# Designing a minibinder for a bacterial prolyl isomerase

The target is a bacterial peptidyl-prolyl cis-trans isomerase. Its site combines aromatic and aliphatic side chains with a glycine-rich loop and two arginines.

Target sequence: MKRKLITCVRNISLRFTIKKVTLNTLLLLMLCVPQMSNAQETVTTSSGLIISDQTIGNGAEAEAGQNVAVHYTGWLYENGSKGKKFDSSVDRNQVFSFPLGAGRVIPGWDEGVQGMKIGGKRTLIIPSNLAYGPSGAGGVIPPNATLLFEIELIEIR

The starting binder, 67 residues: QFEEADEDTYYAPYEDDDGEYYIVLMRDKDGEYRPAIGRPYIDEDGKLKFFPQFAMNTSDIEFEVEE

Predicted structure:
Amino acid sequence: MKRKLITCVRNISLRFTIKKVTLNTLLLLMLCVPQMSNAQETVTTSSGLIISDQTIGNGAEAEAGQNVAVHYTGWLYENGSKGKKFDSSVDRNQVFSFPLGAGRVIPGWDEGVQGMKIGGKRTLIIPSNLAYGPSGAGGVIPPNATLLFEIELIEIR
Amino acid sequence: QFEEADEDTYYAPYEDDDGEYYIVLMRDKDGEYRPAIGRPYIDEDGKLKFFPQFAMNTSDIEFEVEE
Repeated sequence: MKRKLITCVRNISLRFTIKKVTLNTLLLLMLCVPQMSNAQETVTTSSGLIISDQTIGNGAEAEAGQNVAVHYTGWLYENGSKGKKFDSSVDRNQVFSFPLGAGRVIPGWDEGVQGMKIGGKRTLIIPSNLAYGPSGAGGVIPPNATLLFEIELIEIR
Repeated sequence: QFEEADEDTYYAPYEDDDGEYYIVLMRDKDGEYRPAIGRPYIDEDGKLKFFPQFAMNTSDIEFEVEE
């Protein structure tokens, strides 16, 4: 079956040629991927708030005066790591909405949620003076606690 | 103004929202009542409970514990 042998050789050559062209096309597609959106940097603001973006969103940017909706999870921050989880909107499957910059939330949130884009994920490490201070909260957050929040911006209204 | 939900938990309306939130005073392990803002729900036994929203600011909440 000489025709079958010729077809196999052509298929092998076509497969190598297609692979090379495909590899070049895949290389071009990789060059189109923005690398700047994946940078993970930690910033400490002048207030002592620590901000780290896990994901940069693609949508509109949150600004003071807007009503925003987020998902969040909160932990006590102890010895440089997450301690006890005290709250999560994800566990309730219910977004939390608030007027940004209005003092409705703790100061670390009013500062730290500003500048997030819709779809973004941000970690806030909030010193106690930007959280609940010496008073603590609700029998779960002790006095002078530093808090860690993971926040996802879902919507700006 | 505060009503008792259980021996460790008191609540009152939070006036700055659509009646969705309550001020909740919860007793900690040291016997101190500490404020939170929470949403109400009814448990499977028909009892009023609250889940706190531990992002909400409580600095403007003033209260007195009688006794």

All structures and binding changes here come from computation, not from lab measurements. Each variant applies its edits to the template, meaning the best binder so far.

## The binder's central loop and adjoining strands

The first variant combines R34M, Q53K and F54W. Binder Arg34 hydrogen-bonds to the backbone of target Ser135, Gln53 bonds to target Arg92, and Phe54 nestles among target Phe86, Asp87, Ala137, Gly138, Val140 and Ile141. What follows for predicted binding is a large impairment. No reliable pose emerges. Tryptophan may be too bulky for the pocket, but the other edits could also be responsible.

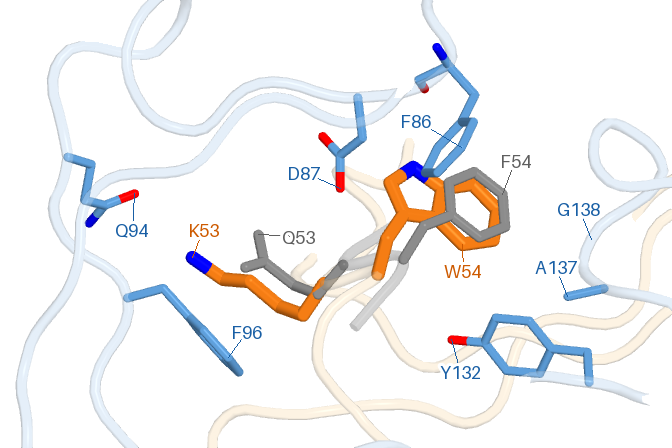
F54W and Q53K overlaid on the template's pose near target Phe86, Asp87 and Phe96, with old side chains gray, new ones orange and target residues blue. Only one of the repeated predictions is pictured each time, with dashes for its possible hydrogen bonds; the text follows the consensus of the predictions, so the two can differ.

Y14F, R39Y and N57S alter the binder's contacts with target Arg104, Gln94 and Gly103, respectively. Modelled binding deteriorates. Binder Ser57 keeps the backbone bond to target Arg104 but loses the Gly103 bond, perhaps because serine is too short. Binder Phe14 has no stable partner and Tyr39 only grazes target Phe96. New salt bridges from binder Asp16 and Asp18 to Arg104 apparently cannot compensate.

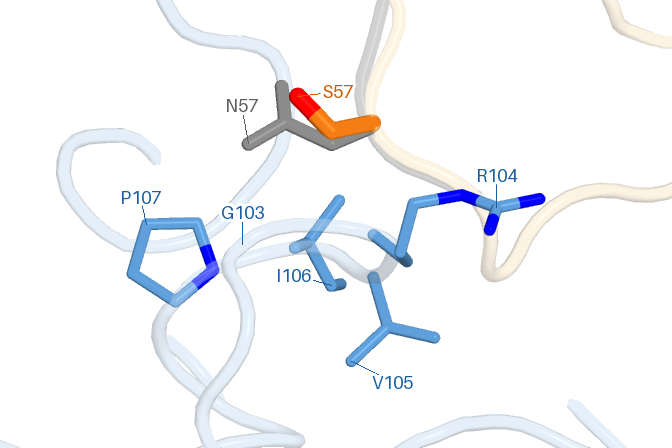
N57S beside target Gly103, Arg104 and Val105.

R39H, F54L and M56D change the partner of target Gln94, the pocket ring, and binder Met56, which rests against target Phe96 and Arg104. With these edits, affinity is expected to fall sharply. The binder cannot be placed with confidence. Plausibly, leucine underfills the pocket and aspartate puts a charge where a greasy chain fits.

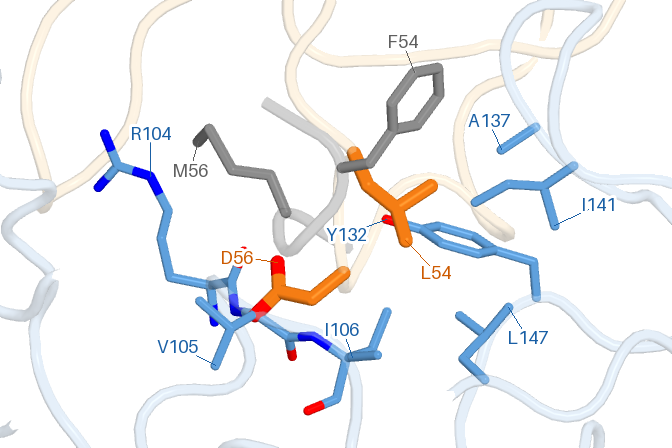
F54L and M56D overlaid on the template's pose near target Arg104, Tyr132 and Ile141.

A36Y, M56E and N57D replace binder Ala36, which brushes target Gly138, and the two loop residues lying along target Arg104. The prediction marks this set as strongly affinity-reducing, with no dependable pose. Adjacent carboxylates may be costly to bury, and aspartate lacks asparagine's side-chain hydrogen-bond donor.

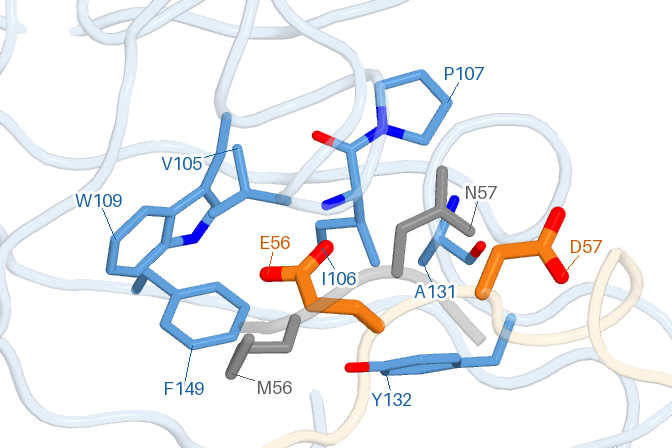
M56E and N57D overlaid on the template's pose near target Val105, Ile106 and Trp109.

R34H, F51Y and F54Y affect the bond to target Ser135, binder Phe51's contact with target Arg92, and the pocket ring. The computed result is impaired binding. Binder Tyr54 keeps the pocket contacts and adds a backbone bond to target Tyr132. However, binder His34 reaches only target Gly138 and Tyr51 leaves Arg92, so the cost may lie outside the pocket.

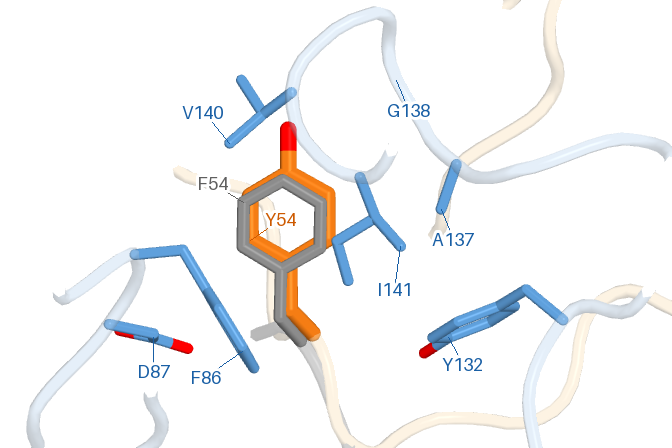
F54Y among target Phe86, Asp87, Tyr132 and Ile141.

Y14Q, R39Q and F54V replace the side chains meeting target Arg104, Gln94 and the pocket. Predicted binding deteriorates severely, leaving no trustworthy pose. Valine probably cannot span the space a ring fills, although its effect is not isolated.

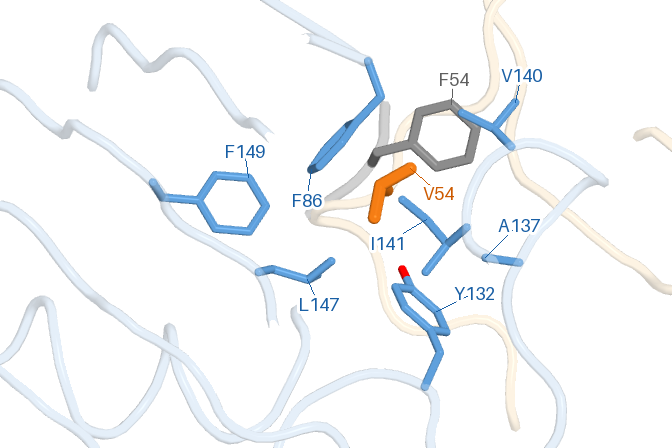
F54V near target Phe86, Val140 and Ile141.

## Around target Arg92

K29E and V65I change binder residues with no lasting target contact, while F51E replaces the ring lying against target Arg92. Affinity is predicted to stay about where it is. Binder Glu51 keeps that contact and adds a salt bridge, while Arg34 loses its packing against target Ser135. A new charge pair does not guarantee a net gain.

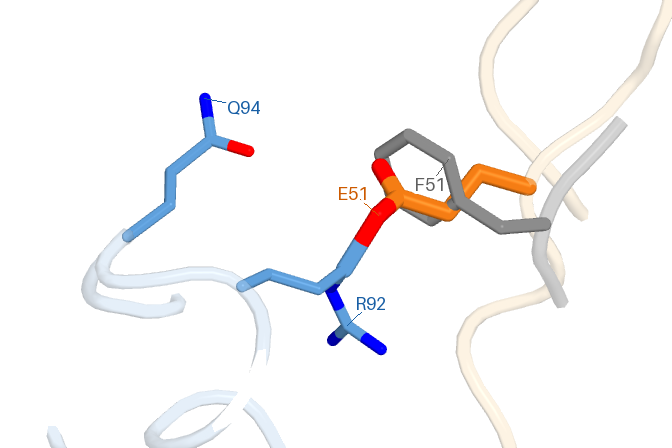
F51E beside target Arg92 and Gln94.

F51E appears again, now with M26I and D60G. Binder Met26, in the third strand, touches target Gly138, and loop residue Asp60 has no regular partner. This combination is computed to be affinity-enhancing, and all three edits enter the template. Binder Ile26 still meets Gly138, and Glu51 again pairs with target Arg92. Since the previous variant also has that bridge, the difference presumably involves the accompanying edits, though the contacts do not show how.

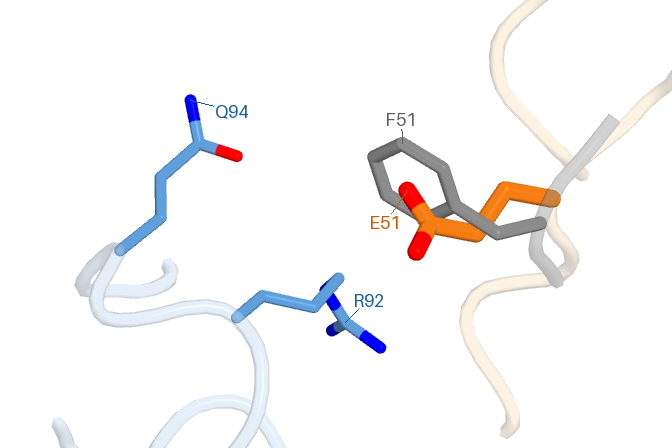
F51E in this variant, with target Arg92 and Gln94.

Next come A36S, R39G and P52A. Binder Ala36 skims target Gly138, Arg39 bonds to target Gln94 despite the like charge of nearby Arg92, and Pro52 lightly touches target Asp87 and Arg92. A large impairment of modelled binding follows, with no convincing pose. Adding a glycine and removing a proline may loosen the strands that support the binding loop.

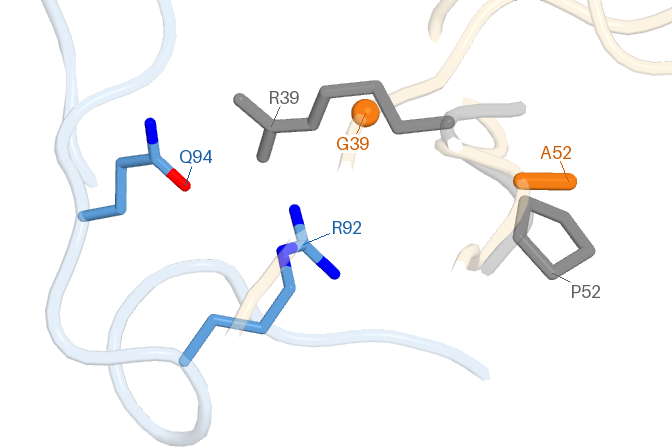
P52A and R39G near target Arg92 and Gln94.

K29E and Y33L alter binder positions without stable contacts, and Q53Y replaces the glutamine bonded to target Arg92. Predicted binding improves, and the template takes all three edits. Binder Tyr53 lies against target Arg92 and Phe96, and the Phe54 backbone gains a bond to target Tyr132. A ring suits both a flat guanidinium group and another ring, making Q53Y a plausible but unproven contributor.

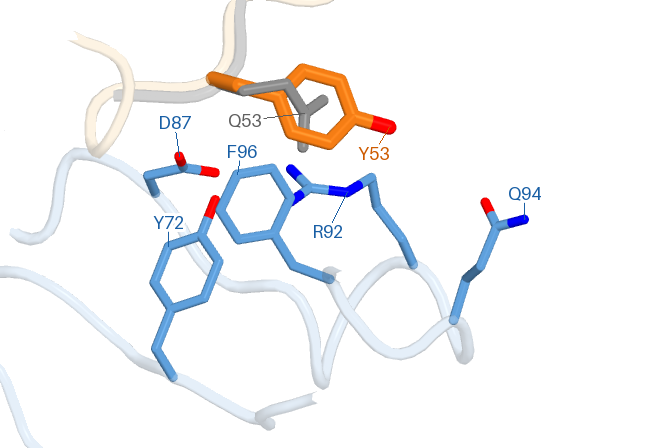
Q53Y near target Tyr72, Arg92 and Phe96.

## The pocket and its flanking loops

Y53F, F54W and N57H change that tyrosine, the pocket ring, and the binder asparagine running along target Gly103 to Ile106. Affinity is expected to drop steeply, and no pose is credible. Both variants containing F54W fare this way, which suggests a size limit, though neither tests it alone.

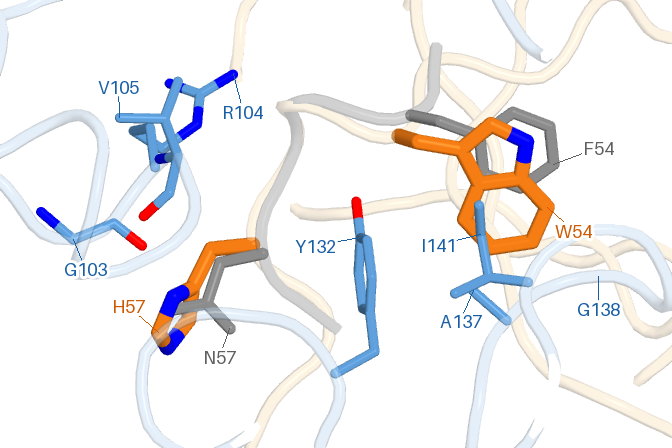
F54W and N57H overlaid on the template's pose near target Gly103, Arg104, Tyr132 and Ile141.

I26H, R34M and T58M replace binder residues touching target Gly138, Ser135 and Tyr132, respectively. The set is predicted to be strongly affinity-reducing. With no settled pose, the reason is uncertain, but methionine cannot reproduce arginine's hydrogen bond to the glycine-rich loop.

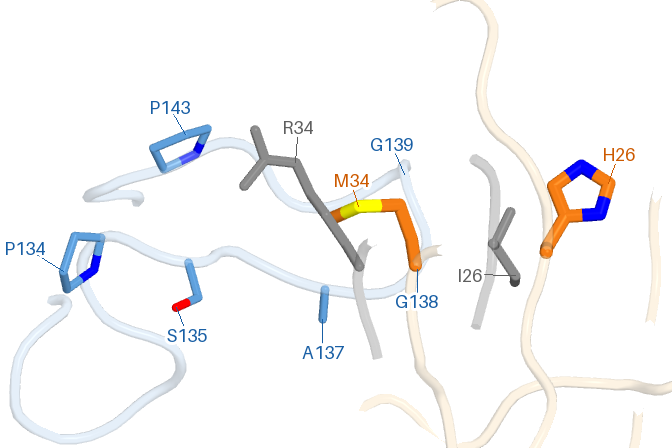
R34M and I26H beside target Ser135, Ala137 and Gly138.

Y14W, A36Q and N57T alter the contact with target Arg104, the light touch on target Gly138, and the bond to target Gly103. The computed consequence is a severe loss of binding, without a reliable placement. Glutamine may crowd the target's loop, and threonine may fall short of Gly103.

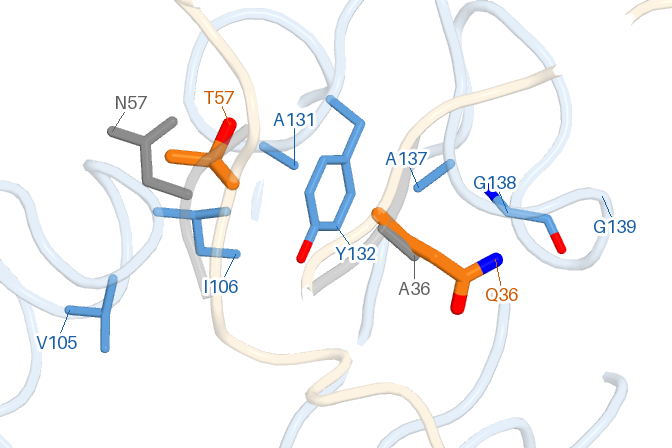
N57T and A36Q overlaid on the template's pose near target Val105, Tyr132 and Gly138.

## The binder's scaffold and the interface rim

E3Y, D30N and G38A fall in the binder's first strand, a loop and the fourth strand, all without persistent target contact. Modelled binding improves, and all three are carried forward. The new residues do not engage the target either, but binder Arg34 gains contact with target Ser135 and Gly138. The effect is probably indirect, perhaps through alanine steadying the strand that carries Arg34.

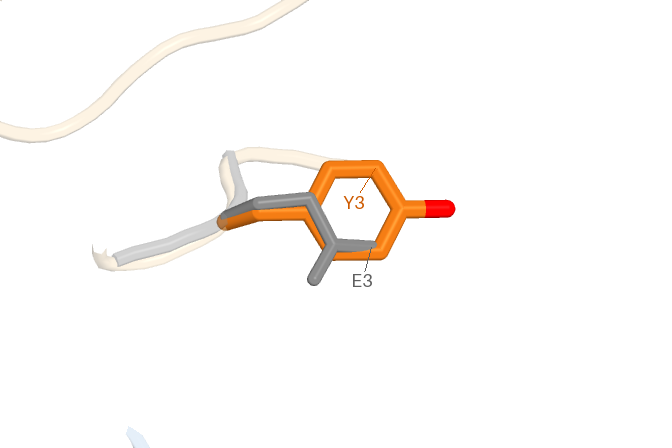
E3Y with the old binder overlaid on the new pose and no target residue close enough to draw.

Q1M, A38G and E51F change the binder's noncontacting first residue and undo two adopted edits, including the glutamate paired with target Arg92. Affinity is predicted to decrease. Binder Phe51 still touches Arg92 but cannot form the salt bridge. Also lost are Arg34's packing against target Ser135, Arg39's bond to target Gln94 and Phe54's bond to target Tyr132. Either reversal could contribute.

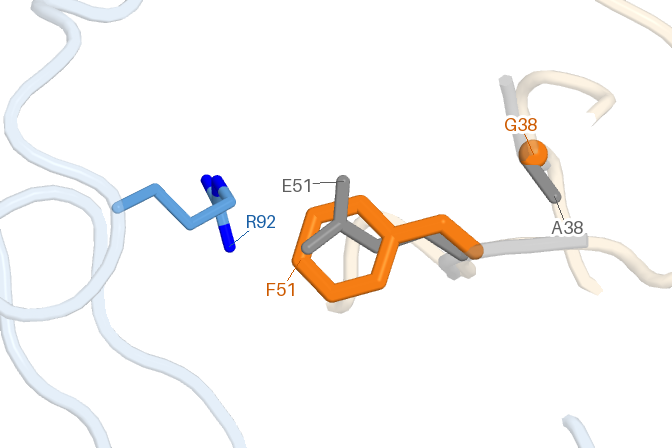
E51F and A38G, shown with target Arg92.

Y14W, Y21L and R39L replace binder residues that lean on target Arg104, graze target Phe96 and bond to target Gln94, respectively. The prediction classes this variant as affinity-reducing. Binder Trp14 still meets Arg104, Leu21 brushes it, and Asp17 gains a salt bridge to it. Binder Leu39 disengages and Phe54 loses its bond to target Tyr132, which may outweigh that gain.

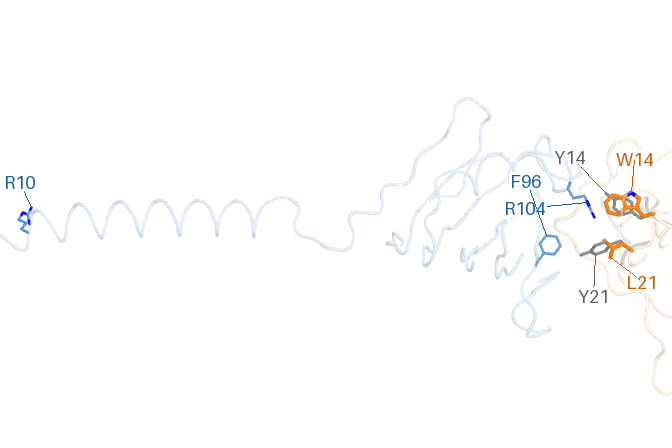
Y14W and Y21L near target Arg10, Phe96 and Arg104.

## What the target wants from a binder

The best design carries E3Y, M26I, K29E, D30N, Y33L, G38A, F51E, Q53Y and D60G. It has a confidently modelled interface and is predicted to bind far better than the start.

Its sequence: QFYEADEDTYYAPYEDDDGEYYIVLIRDENGELRPAIARPYIDEDGKLKFEPYFAMNTSGIEFEVEE

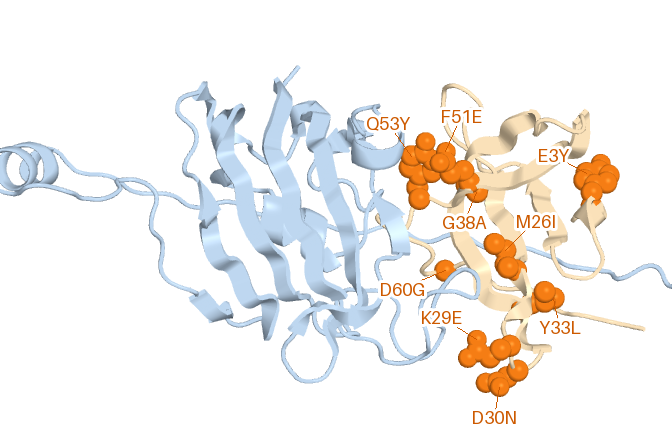
The whole final complex, with the target pale blue, the binder pale orange and side chains that differ from the start as orange spheres.

The predictions favor a binder loop with Phe54 in the hydrophobic pocket, Ala55 against target Trp109, an uncharged Met56 against target Phe96, and Asn57's amide reaching target Gly103. Backbone bonds to target Asp87, Arg104, Ile106 and Tyr132 hold that loop in place.

Around it, they favor an aromatic residue at binder position 53 and an acidic one at 51, both meeting target Arg92. They also favor keeping binder Arg34 on the glycine-rich loop and Arg39 on target Gln94, with alanine at binder position 38.

Because the edits come in groups, the cautions are provisional. The predictions disfavor variants with tryptophan or an aliphatic residue at binder position 54, acids at 56, or replacements for binder Tyr14, Arg34, Ala36, Arg39 or Asn57.